# Antibody Fv mutations at the interface with acetyl-CoA carboxylase

The target is acetyl-CoA carboxylase from Lactobacillaceae, possibly a single domain of it.

Target sequence: MNNDLKLILTRLQQHFQPRRNTRYWVQIVLDPYDHAFNFFFNQQKRQQRLKSIPLHTITGIDLAALEKIVVALQARFQFTIDYVGFTGLRWPQAQTLIQRKKFWEE

Starting Fv, numbered sequentially along each chain: VH: QVKLVQSGAEVKKPGASVKVSCKASGYSIFFAGIAWVRQAPGQGLEWIGEIYLINGKINYAQKFQGRATMTADTSTSTVYMELSSLRSEDTAVYYCARDRNSRGGMDVWGQGTTVTVSS VL: DIQMTQSPSSLSASVGDRVTITCQASQDIDDWLNWYQQKPGKAPKLLIYYASELASGVPSRFSGSGSGTDYTFTISSLQPEDIATYYCQQADSDPLTFGGGTKVEIK

Every structure and binding effect described here is computed, and none is measured.

## The heavy-chain loops and neighboring VL residues

In round 1, VH I54Q appears to impair predicted binding severely. In the starting design, this CDR-H2 isoleucine rests against target Q13, F16 and P18, where a helix gives way to a loop. The glutamine variant cannot be placed reliably on the target, so its contacts are unknown. A reasonable inference is that a polar amide is a poor substitute for a branched hydrocarbon beside phenylalanine and proline rings. The starting design remains the incumbent, the best so far and the basis for the next mutation.

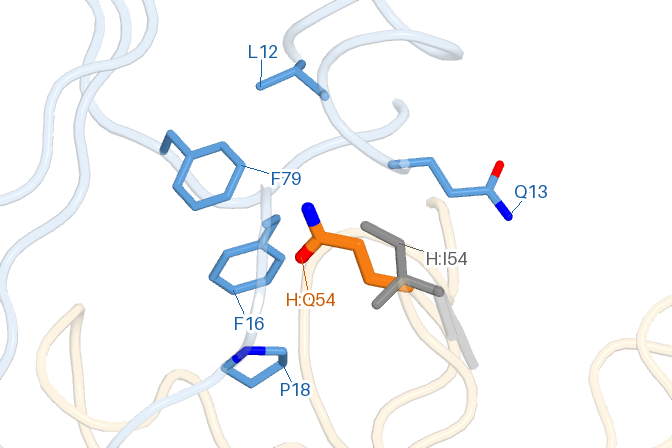
VH I54Q is laid onto the earlier pose near target L12, Q13, F16, P18 and F79, with the old side chain gray, the new one orange and the target residues blue. Only one of the repeated predictions is pictured each time, with dashes for its possible hydrogen bonds; the text follows the consensus of the predictions, so the two can differ.

After VH D99E in round 2, the binder is expected to show a large loss in affinity relative to the incumbent. VH D99, in CDR-H3, forms a salt bridge with target R20, as do VH E50 and VL D94. Glutamate keeps the charge but adds a methylene, which may be awkward in this cluster as it stands. The variant yields no dependable structure against which to check that idea.

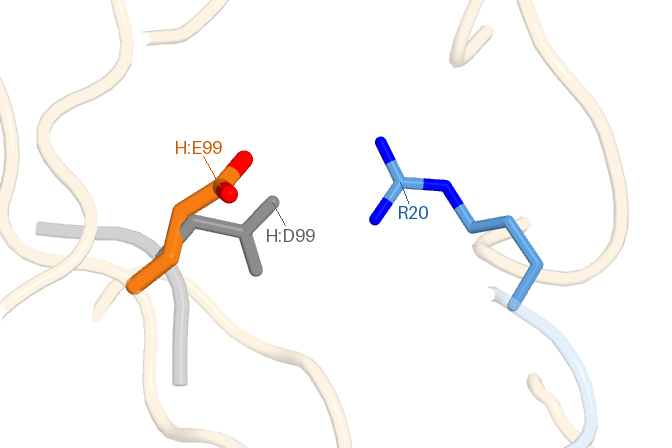
VH D99E is shown with target R20.

In round 3, predicted binding by the VH F31M variant trails far behind that of the incumbent. The CDR-H1 phenylalanine sits among target L9, L12, R76, F77 and F79, a mostly hydrophobic patch. With methionine, the arrangement of the complex is uncertain. Both side chains are nonpolar, which suggests that the patch prefers the breadth and rigidity of a ring.

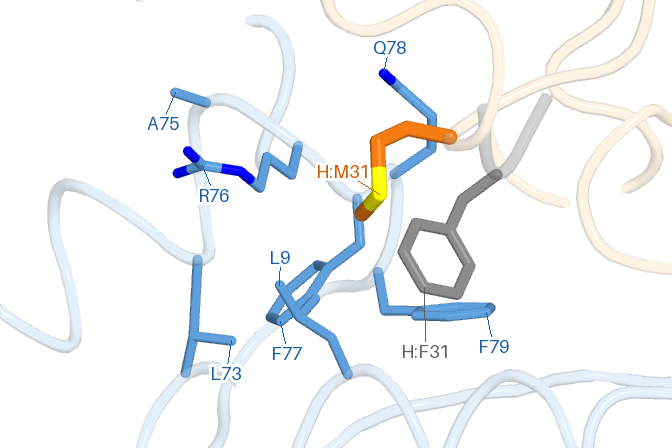
VH F31M is laid onto the earlier pose among target residues including L9, R76, F77 and F79.

Round 4 combines VH Y52I with VL Y49R, Y50F and D94G, and relative to the incumbent the set seems to strongly disfavor modelled complex formation. Beforehand, VH Y52 lies against target P18, framework residue VL Y49 against target W104, and VL Y50 against target R23, while VL D94 pairs with target R20. No trustworthy pose emerges afterward. Losing two aromatic rings and an acidic partner could well be costly, but the blame cannot be divided among the four mutations.

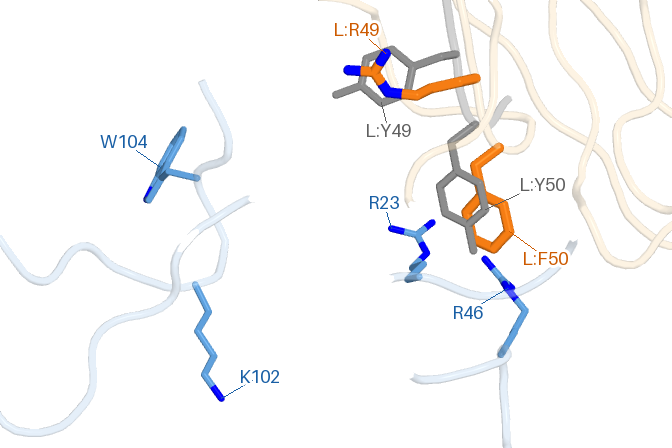
VL Y50F and Y49R are shown with target R23, R46, K102 and W104.

## Around target Q78 and the Q17 to R20 loop

In round 5, VH A32S appears to improve predicted binding. The CDR-H1 alanine only grazes target Q78, whereas serine forms a hydrogen bond with it. A hydroxyl adds little bulk and suits a polar glutamine neighbor, which plausibly explains the gain. Elsewhere, VH F31 loses its contact with target R76, and VH K57 loses its hydrogen bond to the backbone of target P18. The VH A32S variant becomes the incumbent.

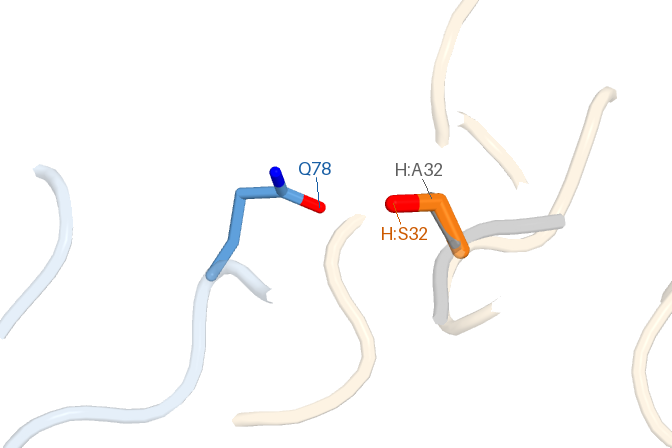
VH A32S is shown with target Q78.

After VH N55R in round 6, the binder is predicted to lose much of the incumbent's affinity. The CDR-H2 asparagine makes only glancing contact with target Q17 and P18, and the arginine variant has no reliable placement. A longer, charged side chain may be hard to accommodate in this background, though the sparse original contacts do not explain so large a loss.

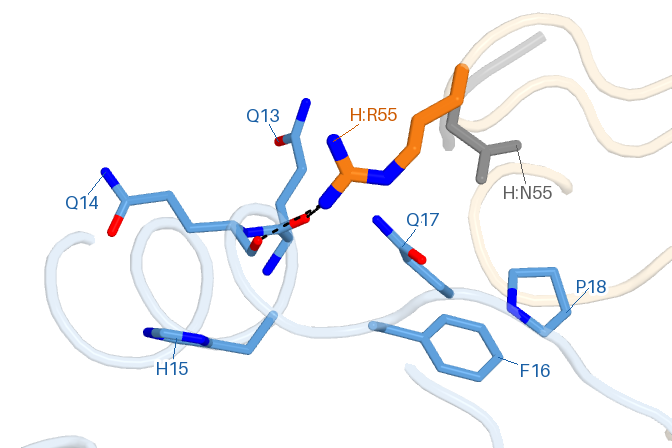
VH N55R is shown beside target Q13 through P18.

Round 7 returns to VH D99E, now alongside VH S32, and the variant's computed binding trails that of the incumbent. The aspartate's salt bridge with target R20 dwindles to a marginal contact with glutamate. VH F31 also loses its packing against target F16, while VH S102 gains contact with target Y24. Conserving a charge evidently does not guarantee conserving an ion pair, and the mutation is set aside.

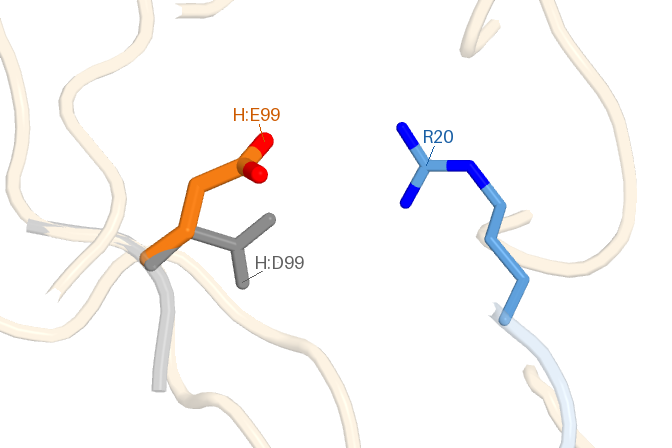
VH D99E is drawn next to target R20.

Relative to the incumbent, VH S32G in round 8 seems to disfavor predicted complex formation sharply. Glycine has no hydroxyl to offer target Q78, and the resulting pose is uncertain. Alanine also lacks that group yet supports a defined complex, so the missing hydrogen bond is probably only part of the cost. Glycine may also leave CDR-H1 too flexible.

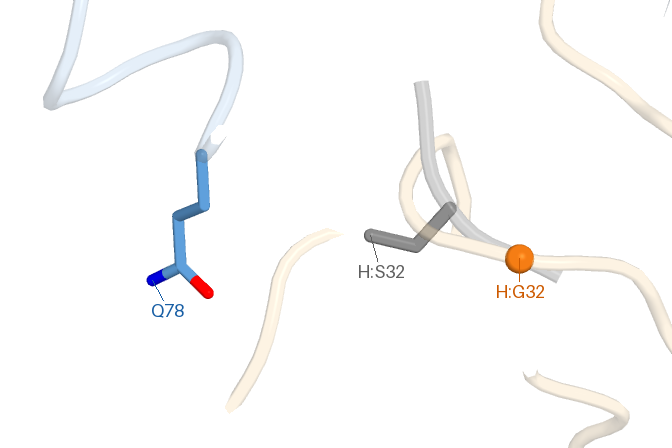
VH S32G is shown with target Q78.

In round 9, VH Y52M appears to weaken modelled binding greatly. The CDR-H2 tyrosine leans on target P18, and aromatic faces commonly pair well with proline rings. Methionine offers no such face, a possible reason for the loss, although its own contacts cannot be established. The incumbent still carries only VH A32S.

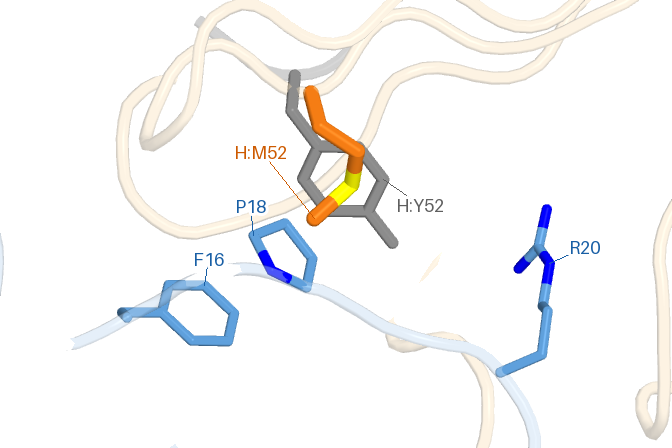
VH Y52M is laid onto the earlier pose near target F16, P18 and R20.

## The target's helix ends and CDR-H3

After VH Y27Q, N55R and D99E and VL A91S in round 10, the binder is expected to show a large gain in affinity over the incumbent. In CDR-H1, VH Y27 only skims target A75 and Q78, but glutamine hydrogen bonds to the backbone of target Q74 and F77 and rests on target A75. VH R55 replaces the asparagine's faint contacts with hydrogen bonds to the backbone of target Q13, Q14 and F16, and lies along target Q17. Both sites are helix ends, where exposed carbonyls typically welcome hydrogen bond donors.

VH E99 keeps the salt bridge with target R20 this time, and VL S91, like the alanine before it, hardly meets the target. VH F31 gains contact with target Q13, VH K57 recovers its bond to target P18, and VH R98 bonds to target Q78, while VL W32 loses its packing on target R23.

All four mutations carry forward, and none can take sole credit. VH N55R and D99E each fare poorly alone, so their effects appear to depend on the accompanying changes.

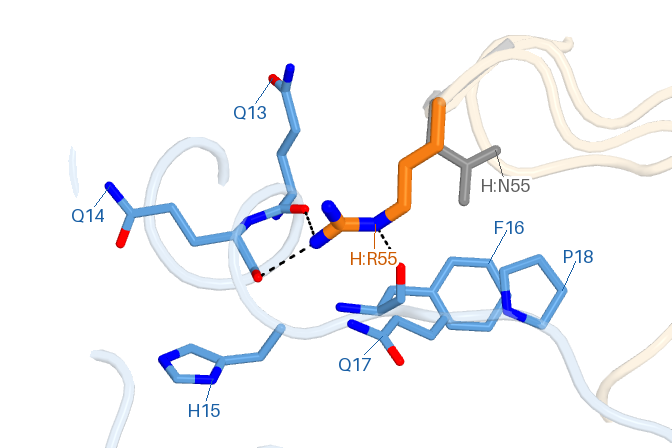
VH N55R is shown with target Q13, Q14, H15, F16, Q17 and P18.

In round 11, predicted binding by the VH S102Y variant falls far short of the incumbent's. The CDR-H3 serine fits against target Y24 and F79, whereas tyrosine contacts target P18, R19, R20 and Y24. VL Y50 gains contact with target R23, but VH E99 loses its salt bridge with target R20. VH R103 also gives up a hydrogen bond to the backbone of target Q78 and its packing on target W104. The bulky ring seems to disturb more than it contributes, and serine stays.

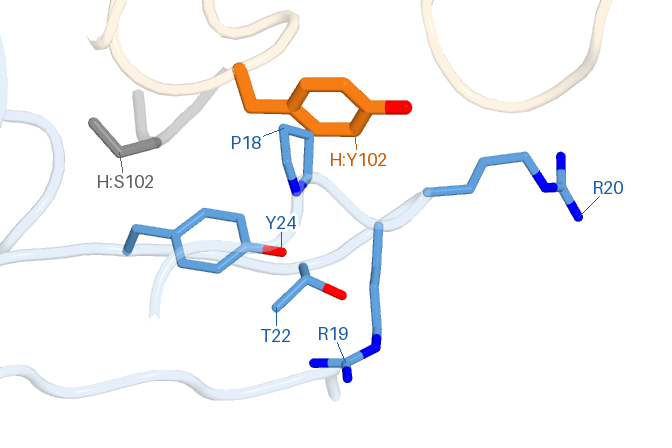
VH S102Y is shown with target P18, R19, R20, T22 and Y24, with the old binder laid onto the new pose.

Relative to the incumbent, VH R100N in round 12 seems to favor computed complex formation. The arginine forms a salt bridge with target E106, while asparagine merely brushes target Q78, so the likely benefit lies elsewhere. Neighboring VH N101 now packs against target Y24 and makes a backbone-to-backbone hydrogen bond with it, and the backbone of VH F31 bonds to target Q78.

The shorter side chain may let CDR-H3 settle against the target's strand. That apparently outweighs the contacts lost between VH I54 and target P18, VH R98 and target Q78 (a hydrogen bond), and VH E99 and target R20 (the salt bridge). VH R100N joins the incumbent.

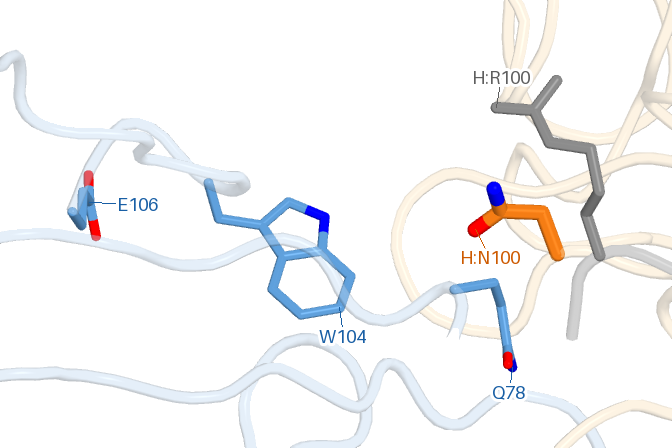
VH R100N is shown with target Q78, W104 and E106.

## CDR-H2 and CDR-H3 along target Q13 to Y24

In round 13, VH R55L appears to impair predicted binding. Arginine bonds to the backbone of target Q13, Q14 and F16 and rests on target Q17, whereas leucine scarcely reaches target F16, Q17 and P18. A new contact between VL W32 and target T22 does not make up the difference. In this background, the helix end seems to reward a long hydrogen bond donor, and arginine is retained.

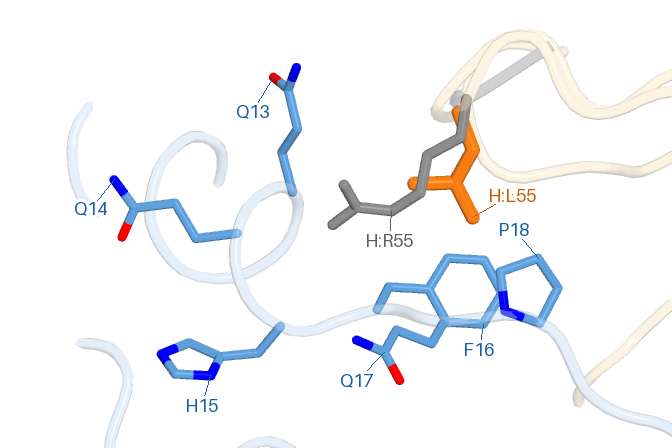
VH R55L is shown beside target Q13 through P18.

After VH E50D in round 14, the binder is expected to show roughly the same affinity as the incumbent. Either acid at this CDR-H2 position forms a salt bridge with target R20. VH E99 regains its own bridge to that arginine, VH I54 meets target P18 again, and VL D30 packs against target R46, while VL D92 loses its hydrogen bonds with target N21. Side-chain length seems to matter little here, and the incumbent keeps VH E50.

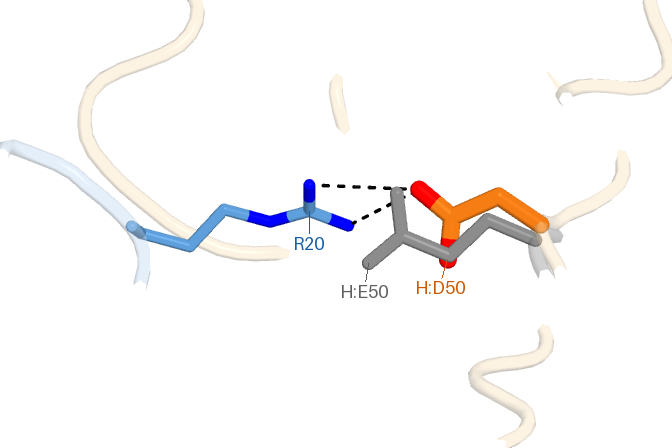
VH E50D is shown with target R20.

In round 15, modelled binding by the variant with VH Y52L, N100G and R103S and VL Y49F lags far behind that of the incumbent. VH L52 still rests on target P18, and VH G100 remains at the fringe of target Q78. VH S103 loses the hydrogen bond that the arginine's backbone makes to target R23, and VL F49 loses the tyrosine's slight touch on the same residue.

VH F31 trades target F16 for L9 and loses its bond to target Q78, and VH K57 lets go of target P18. In return, VH I54 reaches target P18 and VH N101 bonds to the backbone of target Q78. Altered loop shapes could account for the loss, but no single cause is isolated, and the set is dropped.

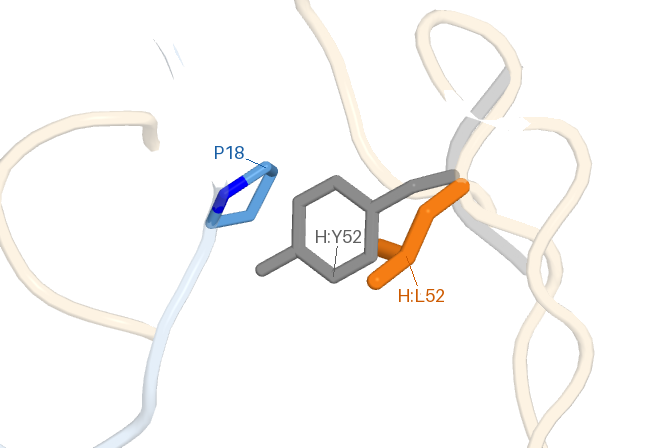
VH Y52L is shown with target P18.

Relative to the incumbent, VH N101W in round 16 seems to disfavor predicted complex formation. Tryptophan keeps the backbone pairing and packing with target Y24 and spreads onto target F16, P18 and F79, but lacks the asparagine's hydrogen bond to target Q78. VH E99 regains its bridge with target R20 and VH S102 meets target F103, while VH K57 loses its bond to target P18. The added contacts apparently fail to repay the lost hydrogen bonds or the cost of fitting a large ring.

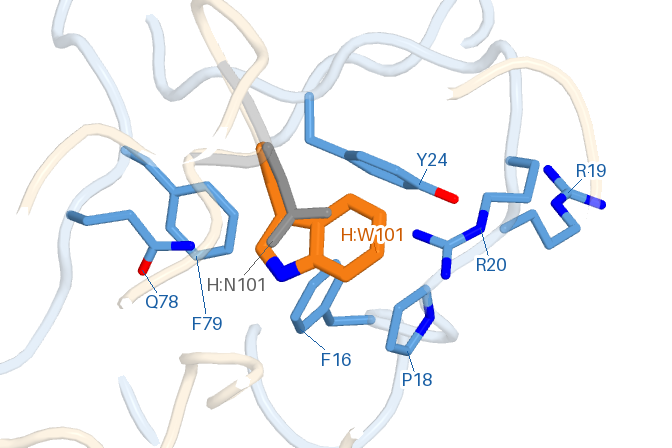
VH N101W is shown among target residues including F16, P18, Y24, Q78 and F79.

## The interface as a whole

The best design is the incumbent from round 12, predicted to bind far better than the start and modelled with a confident interface. It carries VH Y27Q, A32S, N55R, D99E and R100N, together with VL A91S.

Final Fv: VH: QVKLVQSGAEVKKPGASVKVSCKASGQSIFFSGIAWVRQAPGQGLEWIGEIYLIRGKINYAQKFQGRATMTADTSTSTVYMELSSLRSEDTAVYYCARENNSRGGMDVWGQGTTVTVSS VL: DIQMTQSPSSLSASVGDRVTITCQASQDIDDWLNWYQQKPGKAPKLLIYYASELASGVPSRFSGSGSGTDYTFTISSLQPEDIATYYCQQSDSDPLTFGGGTKVEIK

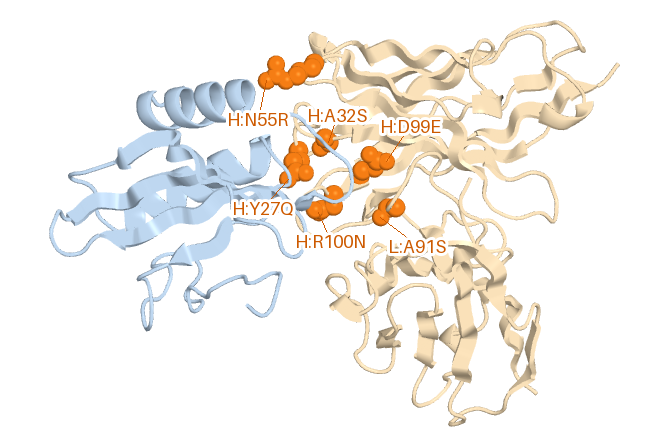
The whole final complex is shown with the target pale blue, the binder pale orange and the side chains that differ from the start as orange spheres.

The predictions favor a well-fitted nonpolar core. That means an aromatic ring at VH 31 against target L12, F16, F77 and F79, tyrosine at VH 52 on target P18, and a hydrophobic residue such as isoleucine at VH 54. Target R20 draws acidic partners at VH 50, where either acid serves, and VL 94. VL W32 and Y50 add aromatic packing on target R23 and W104, although no round tests a VL position alone.

Around that core, the predictions favor hydrogen bonds: serine at VH 32 for target Q78, and glutamine at VH 27 with arginine at VH 55 for the helix ends, a pair supported only in the company of VH E99 and VL S91. In CDR-H3, they prefer the compact polar run of VH N100, N101 and S102, the latter two lying against target Y24. They argue against bulky rings at VH 101 or 102, glycine at VH 32, glutamine at VH 54, leucine at VH 55, and methionine in place of the core aromatics.